# Fitting a minibinder around a phenylalanine of RsbW

A phenylalanine at the start of a short helix is the landmark of this site on RsbW, a serine/threonine-protein kinase from Pseudonocardiaceae. Beside it lie aliphatic side chains and several acidic ones.

Target sequence: MTVSQPDSTSEPAIPPVEVRIAATAVQISVVRAVAADLAMREDFDLDAIADLKLAVDEVCSTLVRLAAPGVVLSCEFRPGAGEITVRAGVLSASETLPRKDSFGWQVLTTLADSVQASVESAQDGFHLVRIELAKRSNSVVGG

Starting minibinder, 67 residues: MTYDELVKILIKLFNEKSEEFGGYIEQDDDGDFTLDNSGVKDPLEYYRVIVEYEMFLYLVDKQRREL

Here is the predicted structure of the unmutated complex.
Amino acid sequence: MTVSQPDSTSEPAIPPVEVRIAATAVQISVVRAVAADLAMREDFDLDAIADLKLAVDEVCSTLVRLAAPGVVLSCEFRPGAGEITVRAGVLSASETLPRKDSFGWQVLTTLADSVQASVESAQDGFHLVRIELAKRSNSVVGG
Amino acid sequence: MTYDELVKILIKLFNEKSEEFGGYIEQDDDGDFTLDNSGVKDPLEYYRVIVEYEMFLYLVDKQRREL
Repeated sequence: MTVSQPDSTSEPAIPPVEVRIAATAVQISVVRAVAADLAMREDFDLDAIADLKLAVDEVCSTLVRLAAPGVVLSCEFRPGAGEITVRAGVLSASETLPRKDSFGWQVLTTLADSVQASVESAQDGFHLVRIELAKRSNSVVGG
Repeated sequence: MTYDELVKILIKLFNEKSEEFGGYIEQDDDGDFTLDNSGVKDPLEYYRVIVEYEMFLYLVDKQRREL
């Protein structure tokens, strides 16, 4: 009957999951555990789960290093259509993007199917630094 | 990019931060890797260096399997 929804993005099978932690190294494992659980629930193959866990860990580590003192790291997971999109961000005192010639960036580009970073101005000279990645449930197929 | 090229790039990138955080990867003549983390003094950095070394090993193994 009402087959034609006006916006296909308004009908994801699973709602987004957001994790908010203090932007500190000791809290990264919480975000990694959420990534693993969501990938398992979405029937990712074992290699894709391992790739996503490590990619998310590295995203968080990168953002923690850029974070202003005392800020929150926000990490949003969007499962759907055979992939998970991860969008994470922190407020930084610096407008510096994650370095694309770093070991951490090489981890991300090797393990994720796509990765992007952005910086936009926020209030009082702070900057919102974001990293977004996507990982497909079957890392061998669909290249 | 070949396996050997990737390995050299990853070692270079890992080691570029060793002066600040301590951890240094070497590859011997047999192609085996070792981590020297004796200069790492902060326990949280010690843990993180080990995690990133394990990421390095994962990446090189994954690329070797895919080539």

The structures and binding changes described here were computed, not observed in experiments. The binder's first helix met the target's Ser102, Phe103 and Gln106, while its second ran from Phe103 across Leu54 and Leu111 to Asp51. Each step altered the working design, the best found up to then.

## The second helix and its target-facing side

The first step was Phe56Tyr/Tyr58Phe. The binder's Phe56 had packed against the target's Phe103, while Tyr58 lay on Ala50, Leu54 and Leu111 and both touched and hydrogen-bonded to Asp51. The pair was predicted to be strongly affinity-reducing, and no reliable bound structure emerged. Losing the hydrogen bond or adding a hydroxyl near Phe103 could each have been responsible.

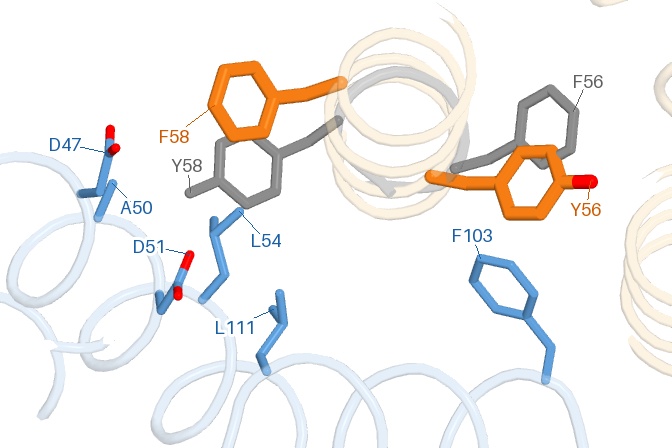
Phe56Tyr/Tyr58Phe laid onto the earlier pose near Asp51, Leu54, Phe103 and Leu111, with old side chains gray, new ones orange and target residues blue. The close-ups each come from a single predicted structure, whose polar contacts are dashed; the text counts only contacts that most of the models share.

Val51Ile/Phe56Tyr changed the same Phe103 contact along with a valine that only grazed the target's Asp57. For this pair, predicted binding was far lower, with no dependable placement. Tyr56 was common to both setbacks, casting suspicion on its hydroxyl, but it was never tried alone.

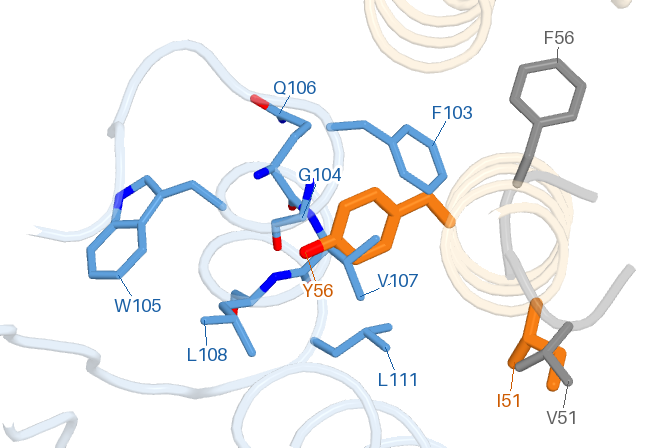
Val51Ile/Phe56Tyr laid onto the earlier pose, with target residues including Phe103, Gln106 and Val107.

Met55Trp replaced a side chain lying among the target's Leu54, Asp57, Glu58 and Val107. Under this variant, the modelled interaction was heavily disfavoured, and the binder's position became uncertain. A rigid indole probably could not fit where flexible methionine had.

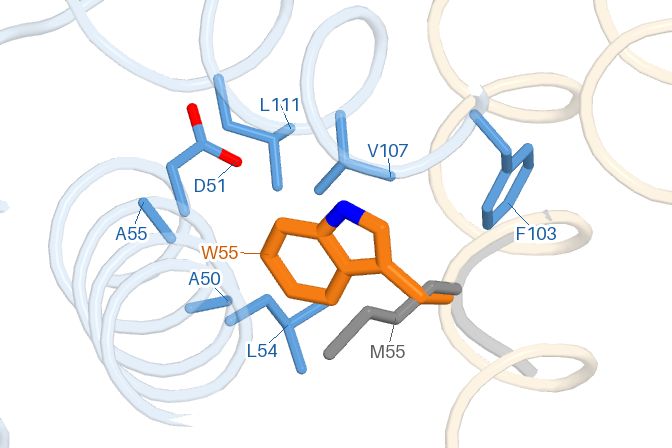
Met55Trp laid onto the earlier pose near the target's Leu54, Phe103 and Val107.

Lys62Tyr removed a lysine that formed a salt bridge with the target's Asp51 and leaned on Leu111. The computed interaction lost much of its strength against the working design, leaving no trustworthy pose. Tyrosine offers nonpolar surface but no positive charge, so the missing salt bridge was a likely cause.

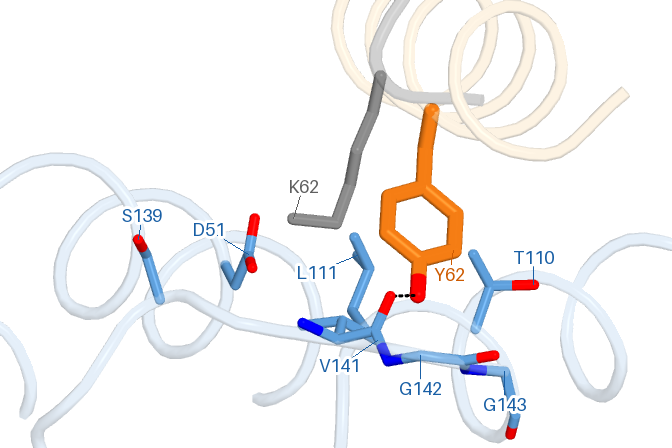
Lys62Tyr with target residues including Asp51, Thr110 and Leu111.

Tyr58Trp enlarged the ring that rested on the target's Ala50, Leu54 and Leu111 and bonded to Asp51. Carrying it, the binder formed a far weaker predicted interaction, without a convincing pose. Like the earlier phenylalanine, tryptophan lacks the phenolic hydroxyl, and its bulk may have added a problem.

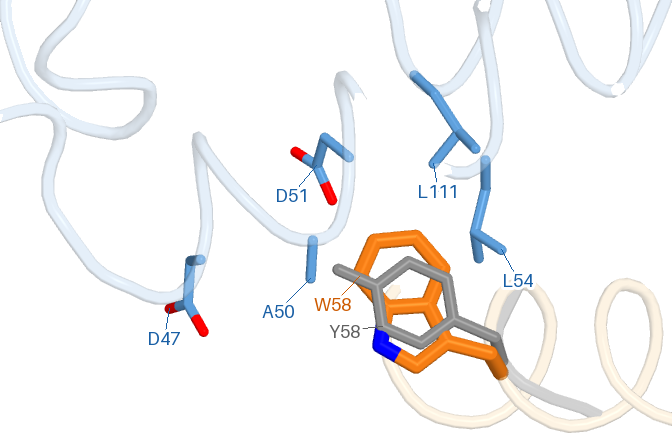
Tyr58Trp laid onto the earlier pose near the target's Ala50, Asp51, Leu54 and Leu111.

## The strand behind the interface

Ile25Val shortened a binder strand residue that had no lasting contact with the target. With it, the binder was expected to hold the target less firmly. The valine also stayed clear, while Met55 gained contact with Phe103. These contacts did not explain the decline.

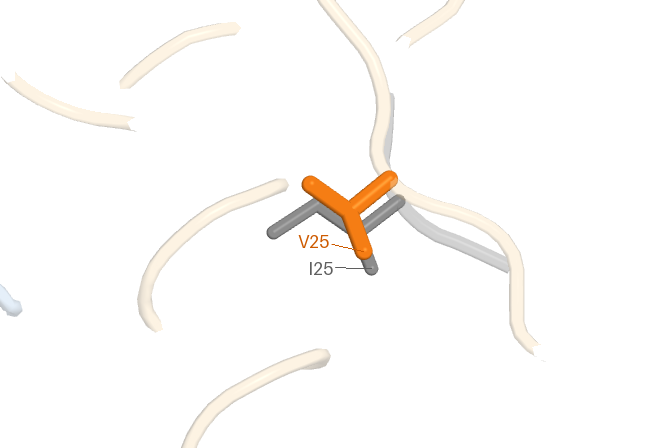
Ile25Val, with no target residue close enough to be drawn.

## The aliphatic patch and the helix end

Leu10Val/Leu59Met changed one leucine on each binder helix. Leu10 had touched the target's Phe103 and Gln106, and Leu59 had covered Val107, Thr110 and Leu111. The pair was classed as sharply affinity-reducing in the prediction, and no credible complex formed. Valine may have fallen short or methionine fitted poorly, but their effects could not be separated.

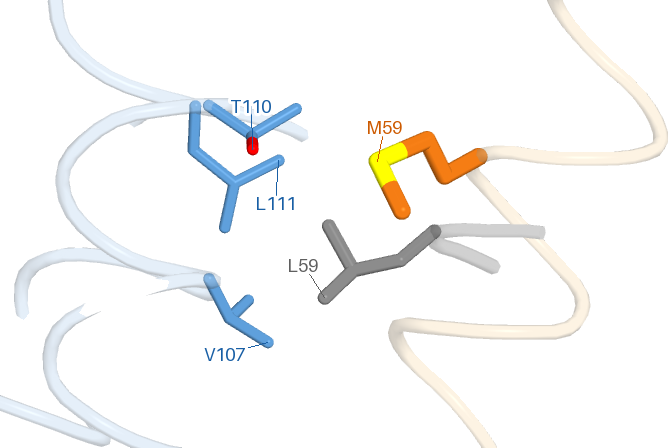
Leu59Met with the target's Val107, Thr110 and Leu111.

Met55Asn put a short amide in place of the methionine that reached the target's Leu54 and Val107. For this substitution, computed binding was much lower and the pose unresolved. Together with tryptophan, it suggested a need for a slender, nonpolar side chain.

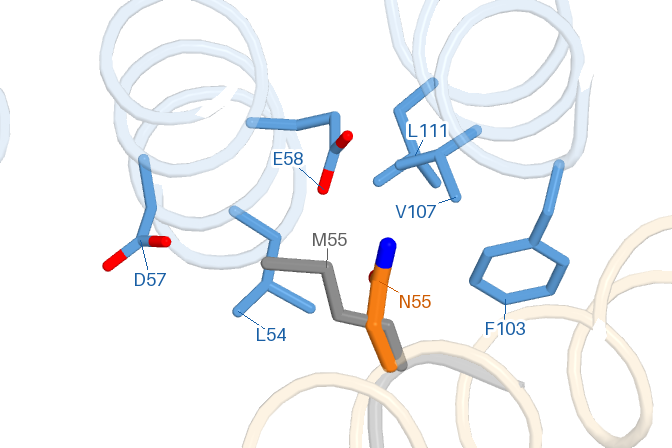
Met55Asn laid onto the earlier pose near the target's Leu54, Asp57, Glu58 and Val107.

Leu59Val, on its own, trimmed the leucine over the target's Val107, Thr110 and Leu111. Under this variant, the predicted interaction was favoured, and it became the working design. Valine kept all three partners, the binder's Leu6 and Ile9 reached Gln106, and Lys62 packed against Asp51. The binder's Arg48, however, gave up its salt bridges to Asp57 and Glu58 and its hydrogen bond to Ser61. The smaller side chain may have let the helices settle in a way that outweighed those losses.

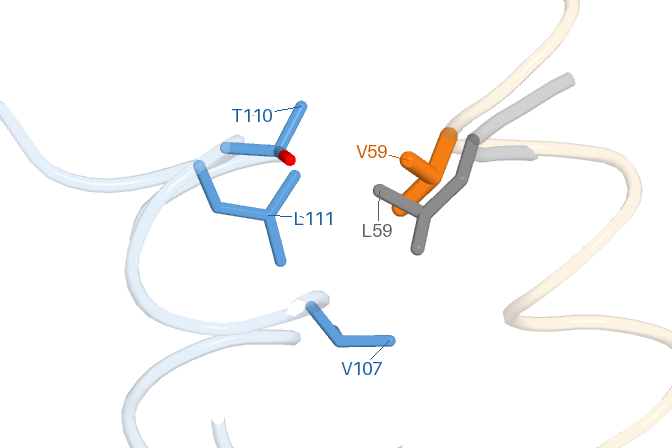
Leu59Val with the target's Val107, Thr110 and Leu111.

Leu67Gln altered the binder's last residue, which had no regular partner on the target. The modelled interaction gained strength over the working design, and Gln67 was carried forward with Val59. Glutamine made no steady contact either. A polar residue may suit an exposed chain end, but the interface offered no explanation.

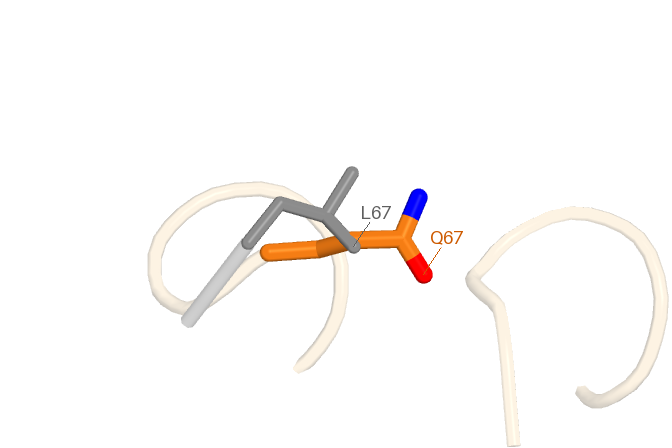
Leu67Gln, with no target residue near enough to show.

Met55Glu introduced a charge where methionine now touched the target's Leu54 and Glu58. Carrying it, the binder formed a much weaker computed interaction and could not be placed with confidence. A carboxylate would suit the leucine poorly and probably repel the nearby acids, consistent with the nonpolar preference inferred earlier.

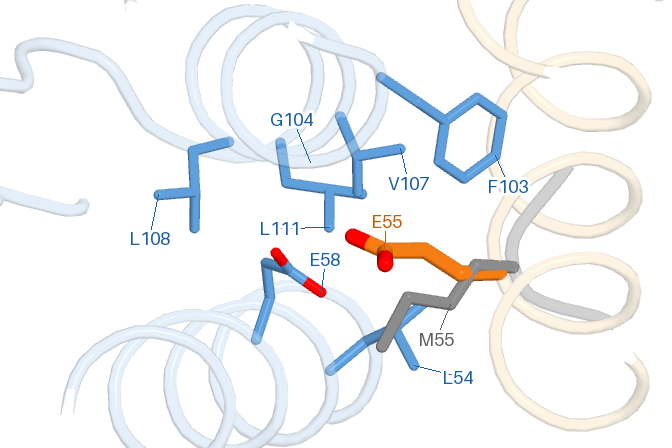
Met55Glu laid onto the earlier pose near the target's Leu54, Glu58 and Val107.

## Around Phe103 and Gln106, and out to the rim

Phe56Leu removed a binder ring that lay against the target's Phe103. With it, the binder was predicted to hold the target about as firmly, and the working design kept Phe56. Leucine still met Phe103, although Val59 lost touch with Val107. Nonpolar contact apparently sufficed here without an aromatic ring.

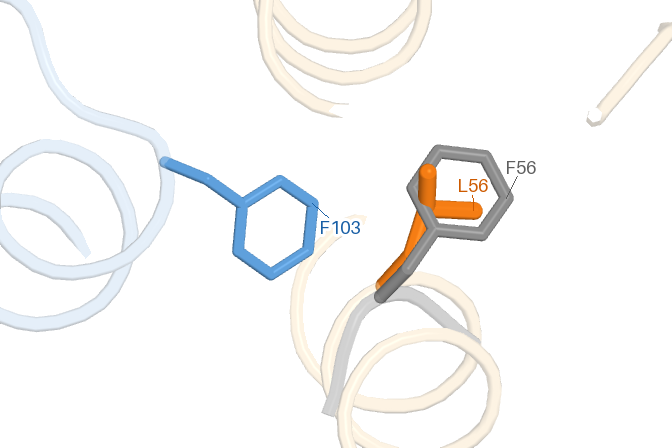
Phe56Leu with the target's Phe103.

Leu6Gln/Leu13Phe changed two residues of the first helix. Leu6 had rested on the target's Gln106, and Leu13 on Ser102 and Phe103. The prediction classed the pair as strongly affinity-reducing. Gln6 lost steady contact, while Phe13 kept the old partners and added Asp101 and Gln106. The binder's Met55 traded Leu54 for Val107, Gln63 reached Thr110, and Arg48 approached the target's like-charged Arg65. The new contacts evidently did not compensate, though neither substitution could be blamed alone.

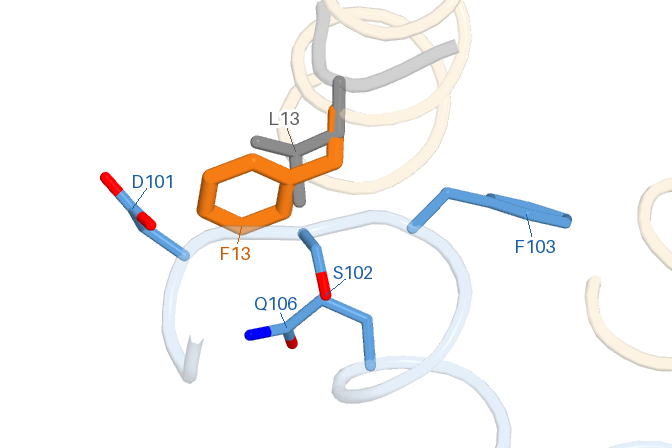
Leu13Phe with the target's Asp101, Ser102, Phe103 and Gln106.

Leu6Ile/Glu66Arg reshaped the leucine on the target's Gln106 and reversed the charge of a binder residue with no stable target contact. For this pair, expected binding was lower. Ile6 only brushed Gln106, and Arg66 found no partner. As in the previous step, looser packing at position 6 accompanied the decline, but the charge reversal may also have mattered.

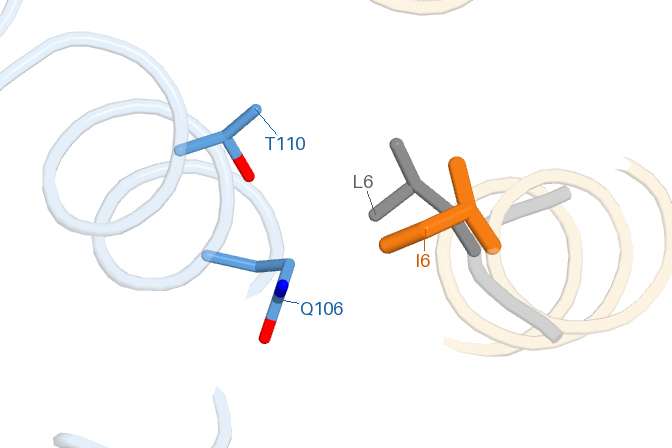
Leu6Ile with the target's Gln106 and Thr110.

Glu52Ser shortened a binder glutamate that packed against the target's Phe103. Under this variant, the computed interaction was strongly disfavoured. Serine scarcely reached the ring, and Arg48 moved against the target's Arg65. Glutamate's methylene groups had probably helped enclose Phe103, and its charge may have offset the two arginines.

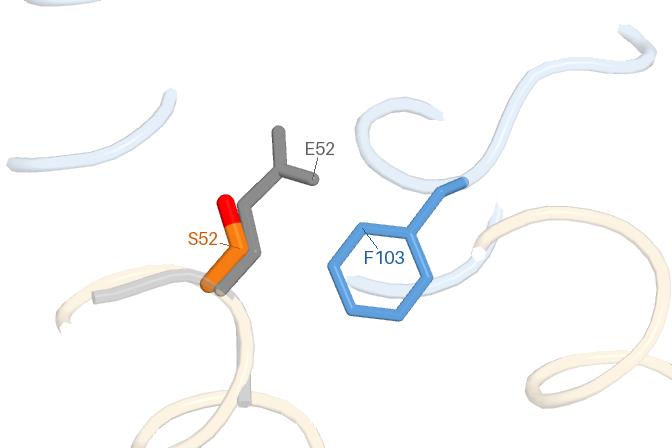
Glu52Ser with the target's Phe103.

Phe14Leu replaced the first helix's ring against the target's Phe103. The predicted interaction lost considerable strength against the working design. Leucine still touched Phe103, as Met55 now did, but the binder shifted, parting Leu6 from Gln106 and Leu13 from Ser102. Unlike at position 56, the ring here seemed to set the seating of the helix.

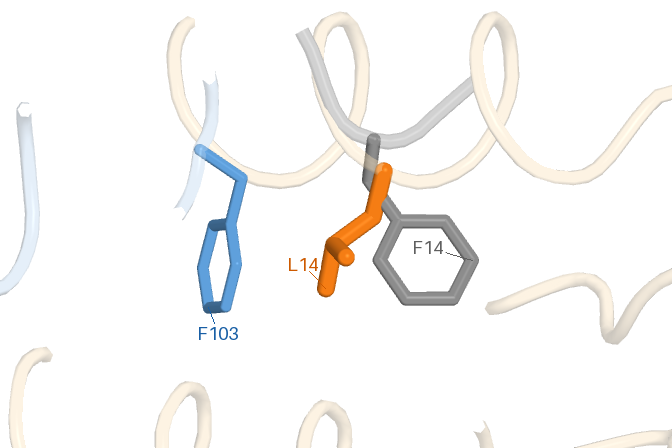
Phe14Leu with the target's Phe103.

Glu66Asp shortened an acid near the binder's end that made no persistent target contact. Carrying it, the binder formed a modelled interaction that roughly matched the working design's, and Glu66 stayed. Aspartate likewise had no partner, so little change was unsurprising with the charge preserved.

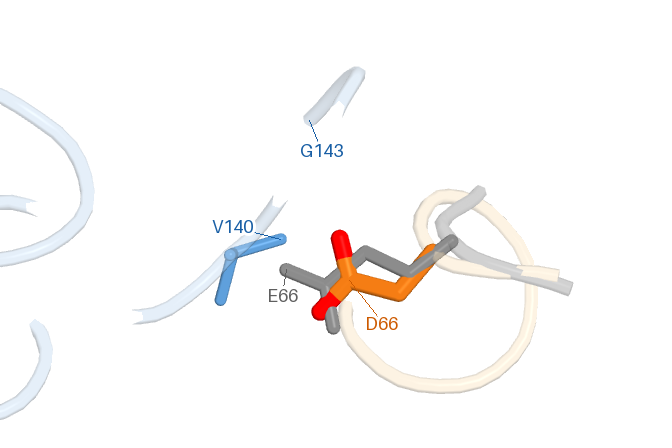
Glu66Asp with the target's Val140 and Gly143.

Lys17Arg/Glu45Asp made a charge-preserving substitution on each binder helix, at positions then lacking steady target contacts. With both, the binder was predicted to hold the target more firmly, and the pair was kept. Arg17 just reached Phe103, Asp45 remained out of contact, and Arg48 packed against the target's Arg65 despite their like charges. Arg17 may have extended the cover over Phe103, but neither substitution was isolated and the contacts did not clearly explain the gain.

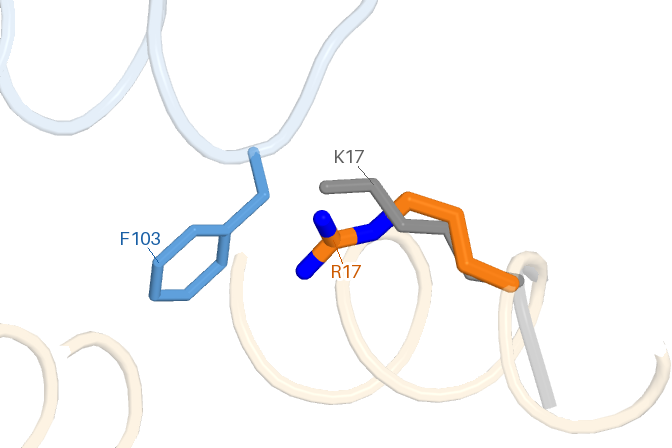
Lys17Arg with the target's Phe103.

## The whole interface

The best design overall carried Lys17Arg/Glu45Asp/Leu59Val/Leu67Gln. It was predicted to bind far better than the starting minibinder, with a confidently modelled interface.

Final sequence: MTYDELVKILIKLFNERSEEFGGYIEQDDDGDFTLDNSGVKDPLDYYRVIVEYEMFLYVVDKQRREQ

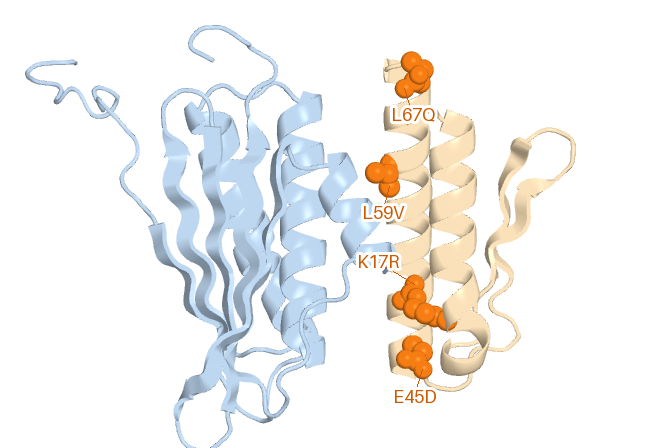
The final complex, with the target pale blue, the binder pale orange and side chains that differ from the start as orange spheres.

The predictions favoured enclosing the target's Phe103 with the binder's Leu10, Leu13, Phe14, Glu52 and Phe56. Position 14 preferred its ring, position 52 needed more than serine offered, and position 56 accepted leucine or phenylalanine. Leu6 and Ile9 extended this surface over Gln106.

Along the second helix, the predictions favoured slender, nonpolar methionine at 55 against the target's Leu54 and compact valine at 59 against Thr110 and Leu111. The target's Asp51 was best served by a tyrosine hydroxyl at 58 and a positive lysine at 62, while the binder's own Arg65 paired with Asp47 in the final model.

The changes to avoid, according to the predictions, were bulky or polar residues at 55, tryptophan at 58, tyrosine at 62, and shortening the side chains at 14, 25 or 52. Tyrosine at 56 and replacements for Leu6 were suspect, though seen only in pairs. This target appeared to reward a close fit more than extra bulk or additional salt bridges.